Mutations in a minibinder against RelE

The target is the addiction module toxin RelE from the Patescibacteria group.

Target sequence: MYQLIFGENFWKIYQHECGRNRQLKQKVVKALKQLAVDPKQQGLKAHKVGTTKFGEKWSASITGDLRVIWDYSQEKGKILVLGLGGHSGGKKVYR

Starting binder sequence: MSEKRYARLLDLFERFYEDNKEINAINGGEGATNEAAYKLIKSMLSDKGYTDDEIREVGKEVQNR

Co-folded model of the target and the binder:
């Protein structure tokens, strides 16, 4: 089980991507809980992606369109949660 | 500030406060410290164009609830 460390801009990204959509926020929280338990569990569809801002990082599925960007920390038992984004809809999560 | 603007700011502040608490609870903690949460919420609301005085006024209301 991992402790999540939220990146400096994660909160602003979270509000930008979710806005007033409580159902989407609940799905984000669920995915983050799953990530903390086991980042490689099959439902998260963990795979590496290239990002403009962070370089090569991991992606975990929140919805069919929304992903969380994360990586393992250098500190044991910790995961860096860096961002959120969608694949469709104009902005790619991997920027 | 107008009644409509006050109500919108109050709604946003409450939502940001609850979101922060919910996310930080994932680590089994009680969430971020109140000071850290306020700094983040103030930054986000300032980016939306609310003044420091407006944010402070509404923040006092949210804390009293």
């Amino acid at each position: 089980m991992y402790q999540l460390i939220f990146g400096e801009n994660f909160w602003k990204i979270y509000q930008h991507e979710c806005g007033r959509n409580r159902q989407l926020k609940q799905k984000v929280v669920k995915a983050l809980k799953q990530l903390a338990v086991d980042p490689k569990q099959q439902g998260l569809k963990a795979h590496k992606v290239g990002t403009t801002k962070f370089g090569e990082k991991w992606s975990a599925s929140i919805t069919g369109d929304l992903r969380v960007i994360w990586d393992y920390s250098q500190e044991k038992g910790k995961i860096l949660v860096l961002g959120l984004g969608g694949h469709s809809g104009g902005k790619k999560v991997y920027r | 500030m107008s009644e409509k603007r006050y109500a919108r700011l109050l709604d946003l502040f409450e939502r940001f406060y609850e979101d922060n608490k919910e996310i930080n609870a994932i680590n089994g903690g009680e969430g971020a410290t109140n000071e850290a949460a306020y700094k983040l919420i103030k930054s986000m609301l300032s980016d939306k164009g609310y003044t420091d005085d407006e944010i402070r006024e509404v923040g006092k209301e949210v804390q009293n609830r």

All structures and binding effects here are computed, not measured, and may be mistaken.

Step 1. The starting binder is the first template, the design to be mutated and compared against. Its R15, in helix 1, rests on target R20 and lies near target K25, both positive like itself. What does R15M do?

Result: The mutation is predicted to improve binding and joins the template. M15 still rests on target R20, so it probably preserves useful packing while removing repulsion between like charges.

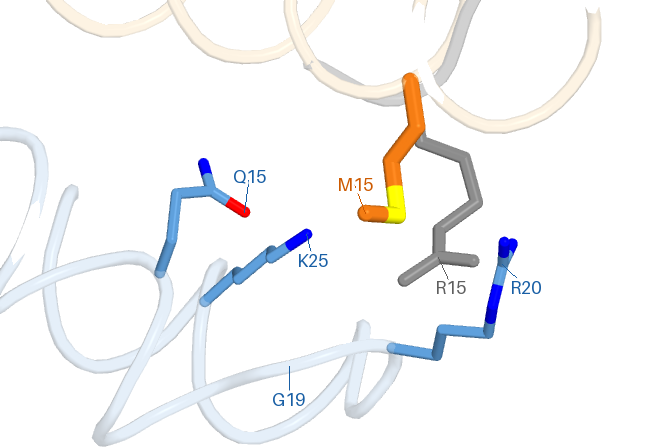
R15M with target Q15, G19, R20 and K25, showing the old side chain in gray, the new one in orange and target residues in blue. In every panel, a dashed line is a polar contact in that particular model; the discussion ignores those that don't recur across predictions.

Step 2. Binder N27, in helix 1, touches target Q3 and L4 and hydrogen-bonds to the L4 backbone. Binder L40, in helix 2, lies against target W11. How does N27E/L40V fare?

Result: The pair comes out behind in the prediction, and the template stands. No reliable bound arrangement emerges, and this step alone cannot assign blame to either mutation.

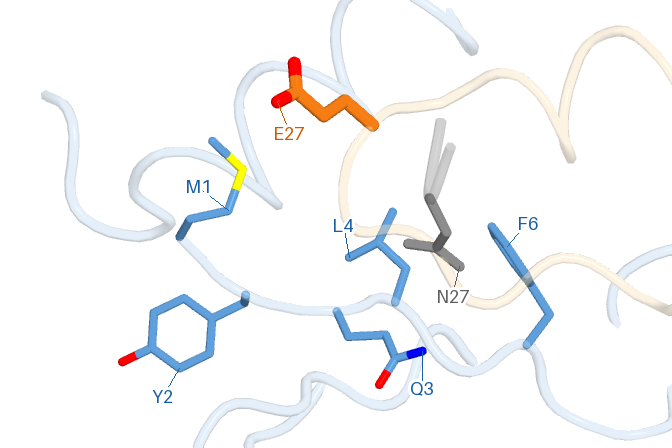
N27E with target M1, Y2, Q3, L4 and F6.

Step 3. Binder N20, in helix 1, sits against target W11. What follows from N20Y?

Result: This variant is expected to be a stronger binder and becomes the template. Y20 meets the same tryptophan, and its aromatic ring likely suits the broad indole surface better than a small polar amide does.

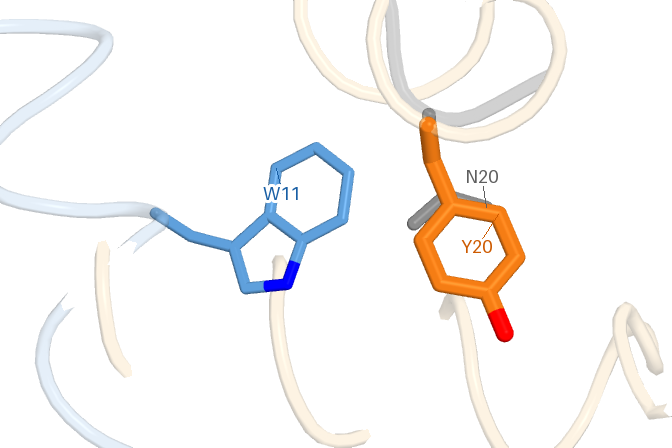
N20Y beside target W11.

Step 4. Binder D19, in helix 1, lies against target Y14 and K25 and forms a salt bridge with that lysine. What is the effect of D19S?

Result: It is predicted to impair binding, so D19 stays. S19 hydrogen-bonds to target Q15 and K25, while binder M15, S43 and M44 gain contacts with target G19, E8 and Q15, respectively. These apparently cannot replace the aspartate's particular combination of fit and charge pairing.

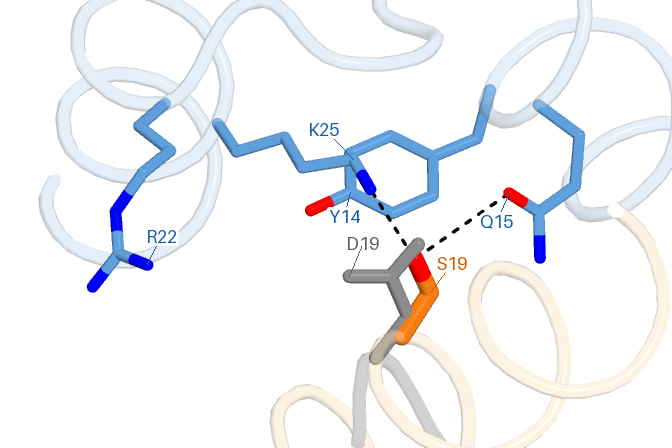
D19S with target Y14, Q15, R22 and K25.

Step 5. From helix 2, binder M44 reaches target W11 and K12. How does M44I compare with the template?

Result: The mutation is predicted to be tolerated, with no clear gain, and is not kept. I44 touches the same residues, suggesting that either hydrophobic side chain can cover this patch.

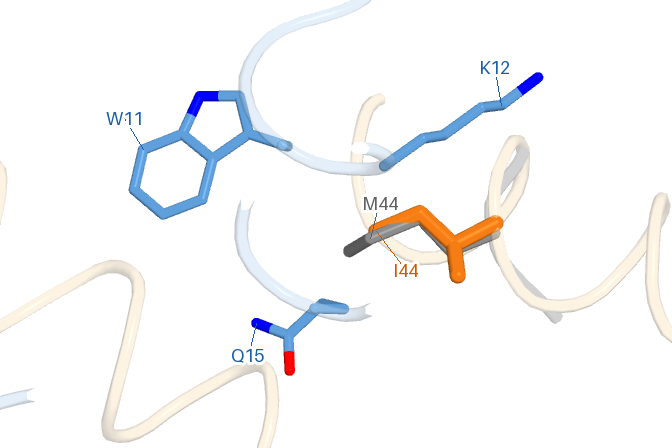
M44I with target W11, K12 and Q15.

Step 6. Binder I41, in helix 2, makes no consistent contact with the target. What happens with I41V?

Result: Predicted binding is about the same, and the template keeps I41. V41 also stays clear of the target, which may explain the indifference, although binder M44 loses its contact with target K12.

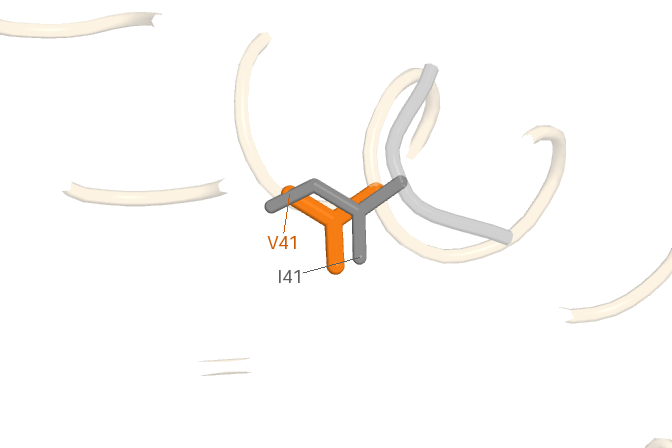
I41V, with no target residue near enough to draw.

Step 7. Binder D19 leans on target Y14 and pairs with the charge of target K25. What does D19K do?

Result: It is predicted to be severely damaging and is dropped. The binder cannot be placed on the target with confidence, so any reason is conjecture: lysine is longer than aspartate and would bring a positive charge beside target K25.

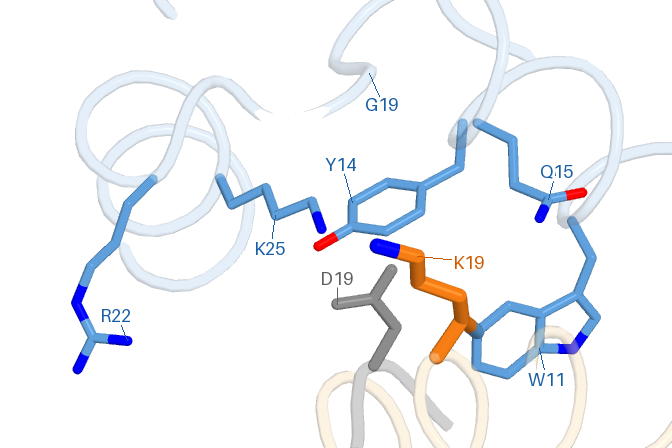
D19K with target W11, Y14, Q15, G19, R22 and K25.

Step 8. Binder L40 contacts target W11 from helix 2. How does L40V fare alone?

Result: It comes out ahead in the prediction and is carried forward. V40 still touches target W11. The smaller side chain may fit better beside that ring, but the contacts do not reveal why.

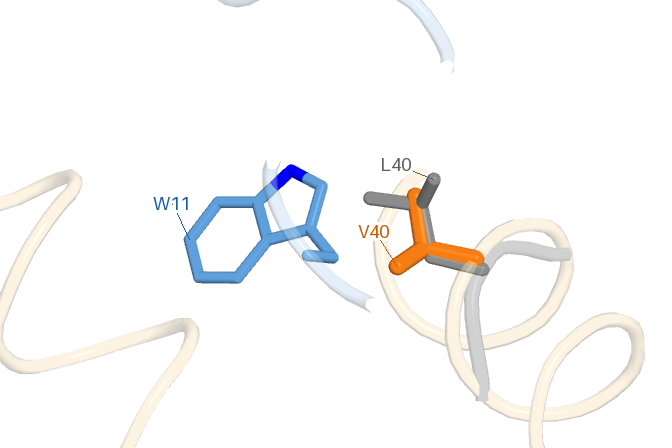
L40V beside target W11.

Step 9. Binder N27 sits against target Q3 and L4, with a hydrogen bond to the L4 backbone. What about N27E by itself?

Result: A weaker binder is expected, and N27 remains. E27 loses those contacts and touches target M1 instead. Glutamate is longer and lacks the amide's hydrogen-bond donor, so it probably cannot engage the target's strand in the same way. This may also account for step 2, though the template differed then.

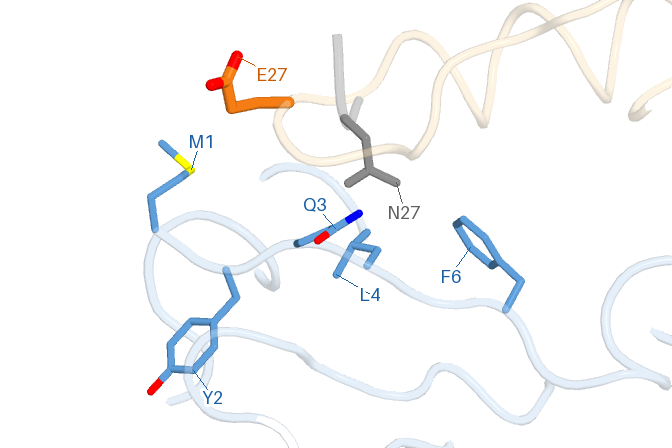
N27E with target M1, Y2, Q3, L4 and F6.

Step 10. Binder D19 contacts target Y14 and K25, bridging to the latter's charge. What comes of D19E, which lengthens the acid by one methylene?

Result: The mutation is predicted to impair binding greatly, leaving the template unchanged. E19 retains the packing and the salt bridge and also hydrogen-bonds to target Q15, so the contacts do not explain the loss. Perhaps the longer side chain makes them only under strain. Negative charge alone appears insufficient here.

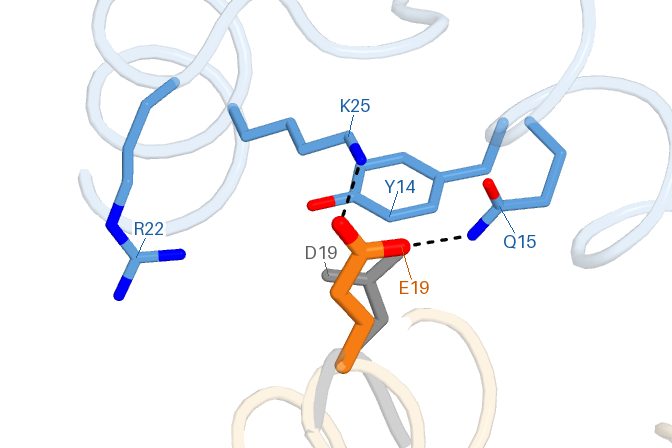
D19E with target Y14, Q15, R22 and K25.

Step 11. Binder D19 engages target Y14 and K25, while binder N27 engages target Q3 and L4. How does D19E/N27D compare?

Result: It comes out far behind in the prediction and is set aside. There is no dependable model of the complex to inspect. D19E alone was enough for a large predicted loss, so the effect of N27D remains unknown.

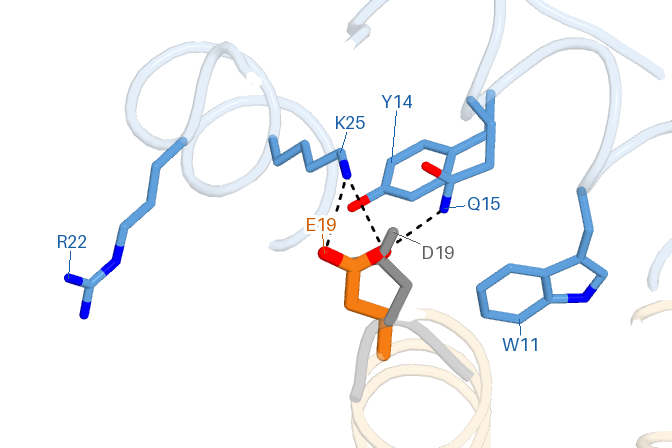
D19E with target W11, Y14, Q15, R22 and K25.

Step 12. In helix 1, binder F16 rests on target Q15, and binder N24 only grazes target F6 and W11. What is the effect of F16Y/N24M?

Result: The pair is predicted to be advantageous, and both mutations enter the template. Y16 stays against target Q15, M24 settles onto target F6 and W11, and binder E30 gains a hydrogen bond to target Q3. Fuller coverage of the aromatic patch by methionine is a plausible reason, but neither mutation is tested alone, so the credit belongs to the pair.

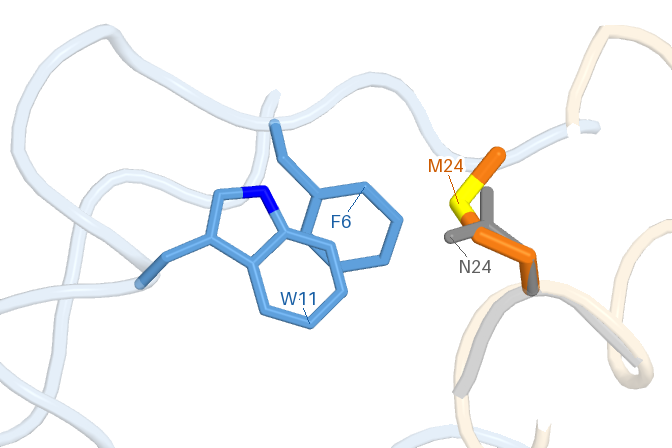
N24M with target F6 and W11.

Step 13. Binder E30, in a loop, hydrogen-bonds to target Q3. What happens with E30A?

Result: The variant comes out level in the prediction, and E30 is retained. A30 has no lasting contact with the target, which suggests that the hydrogen bond contributes little.

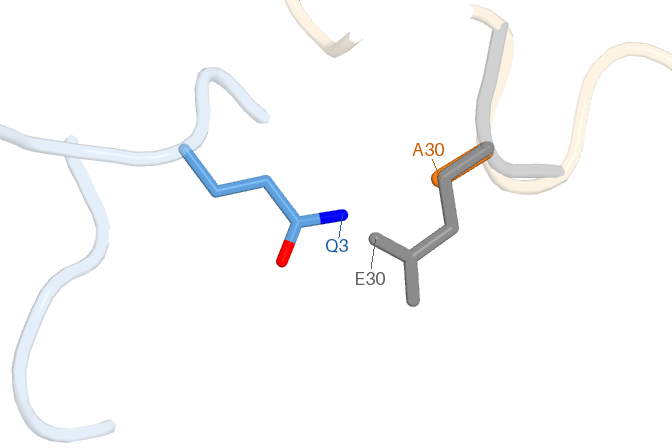
E30A near target Q3.

Step 14. With binder E30 still hydrogen-bonded to target Q3 in the template, what does E30S do?

Result: Serine is predicted to be tolerated, leaving binding much as it was, and is not adopted. S30 merely brushes target Q3. Water may readily replace a polar partner at this loop position.

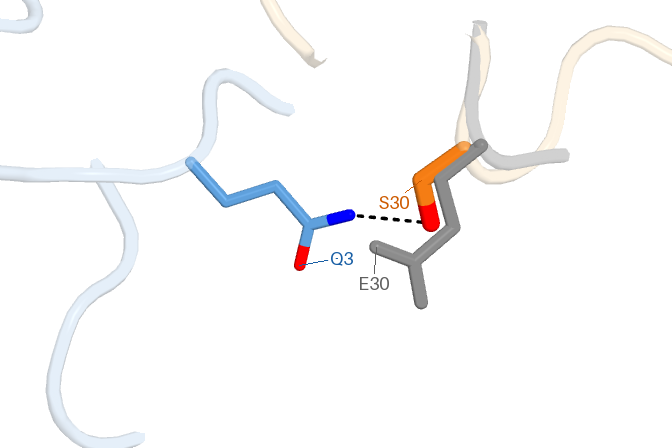
E30S near target Q3.

Step 15. Binder D19 now has a hydrogen bond to target Q15 alongside its contacts with target Y14 and K25. Binder I23, in helix 1, nestles among target F6, F10, W11, Y14 and L32. How does D19E/I23L fare?

Result: This variant is expected to be a much weaker binder and is discarded. E19 keeps the salt bridge and hydrogen bond but trades target Y14 for W11, and L23 loses target Y14 and L32. Binder D11 and M15 let go of target R20, while target W11 loses binder M24 and gains binder Y16. Helix 1 may have shifted, but D19E could explain the outcome by itself, so I23L cannot be judged separately.

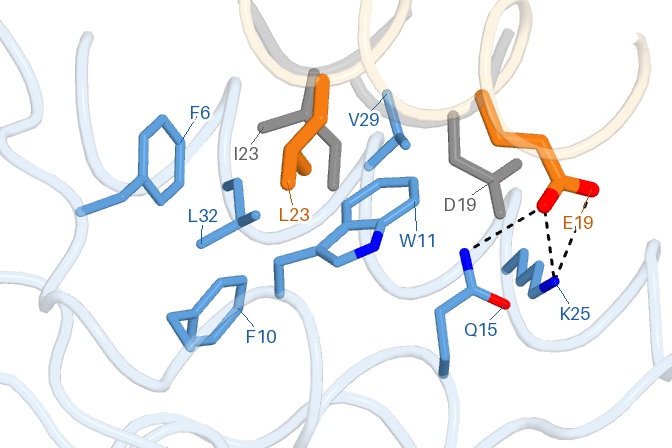
D19E/I23L with target F6, F10, W11, Q15, K25, V29 and L32.

Step 16. Binder D19 touches target Y14, hydrogen-bonds to target Q15 and forms a salt bridge with target K25. What follows from D19W?

Result: The mutation is predicted to be highly damaging and is not kept. W19 lies against target Y14, Q15, G19 and K25, with neither the salt bridge nor the hydrogen bond. Binder Y16 and K48 gain interactions with target Q15, and binder I26 with target V29. However, binder I23 loses target F10 and L32, and binder E30 loses its bond to target Q3. The bulky ring probably disturbs the neighboring hydrophobic packing as well as removing the charge pair.

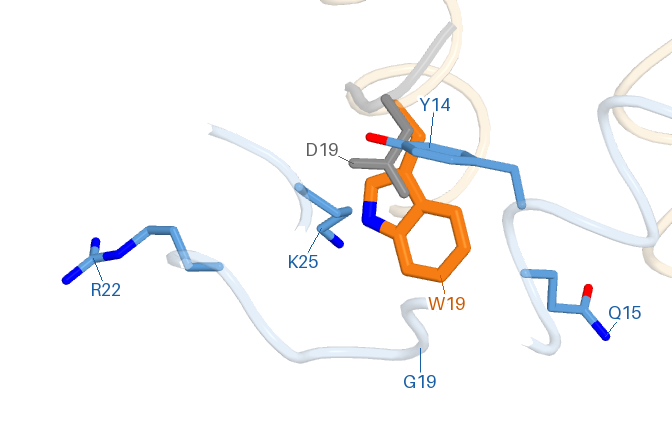
D19W with target Y14, Q15, G19, R22 and K25.

The best design overall is the template from step 12, carrying R15M/F16Y/N20Y/N24M/L40V. It comes out far ahead of the starting binder in the prediction, and its interface is modelled with confidence.

Final binder sequence: MSEKRYARLLDLFEMYYEDYKEIMAINGGEGATNEAAYKVIKSMLSDKGYTDDEIREVGKEVQNR

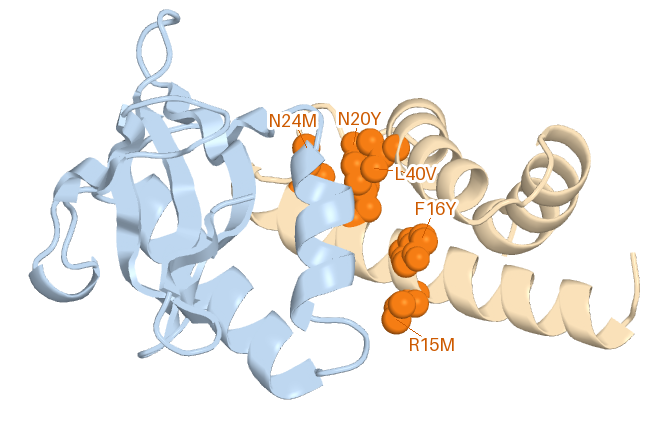
The whole final complex, with the target in pale blue, the binder in pale orange and side chains that differ from the start as orange spheres.

The predictions favor a binder that covers target W11 and its hydrophobic neighbors with well-fitted nonpolar or aromatic side chains. Binder Y20, I23, M24, V40 and M44 surround that tryptophan, and binder I26 extends the contact to target L4, L32 and K33. On the binder, tyrosine is preferred to asparagine at 20 and valine to leucine at 40, while Y16 and M24 are favored as a pair. Position 44 accepts methionine or isoleucine, and positions 30 and 41 are indifferent to the mutations tried.

Around this patch, the predictions favor specific polar partners. Binder position 19 calls for aspartate facing target K25: serine is worse, and every larger residue tried, even glutamate, is far worse. Binder position 27 does better with asparagine, which bonds to the backbone of target L4, than with glutamate. Binder D11, E22 and D47 pair with target R20, R22 and K12, respectively, though their worth is untested, and neutral methionine is favored over arginine at binder position 15. For predicted binding, the things to avoid are positive charge near target R20 and K25, extra length or bulk at binder position 19, and loss of the backbone hydrogen bond made by binder N27.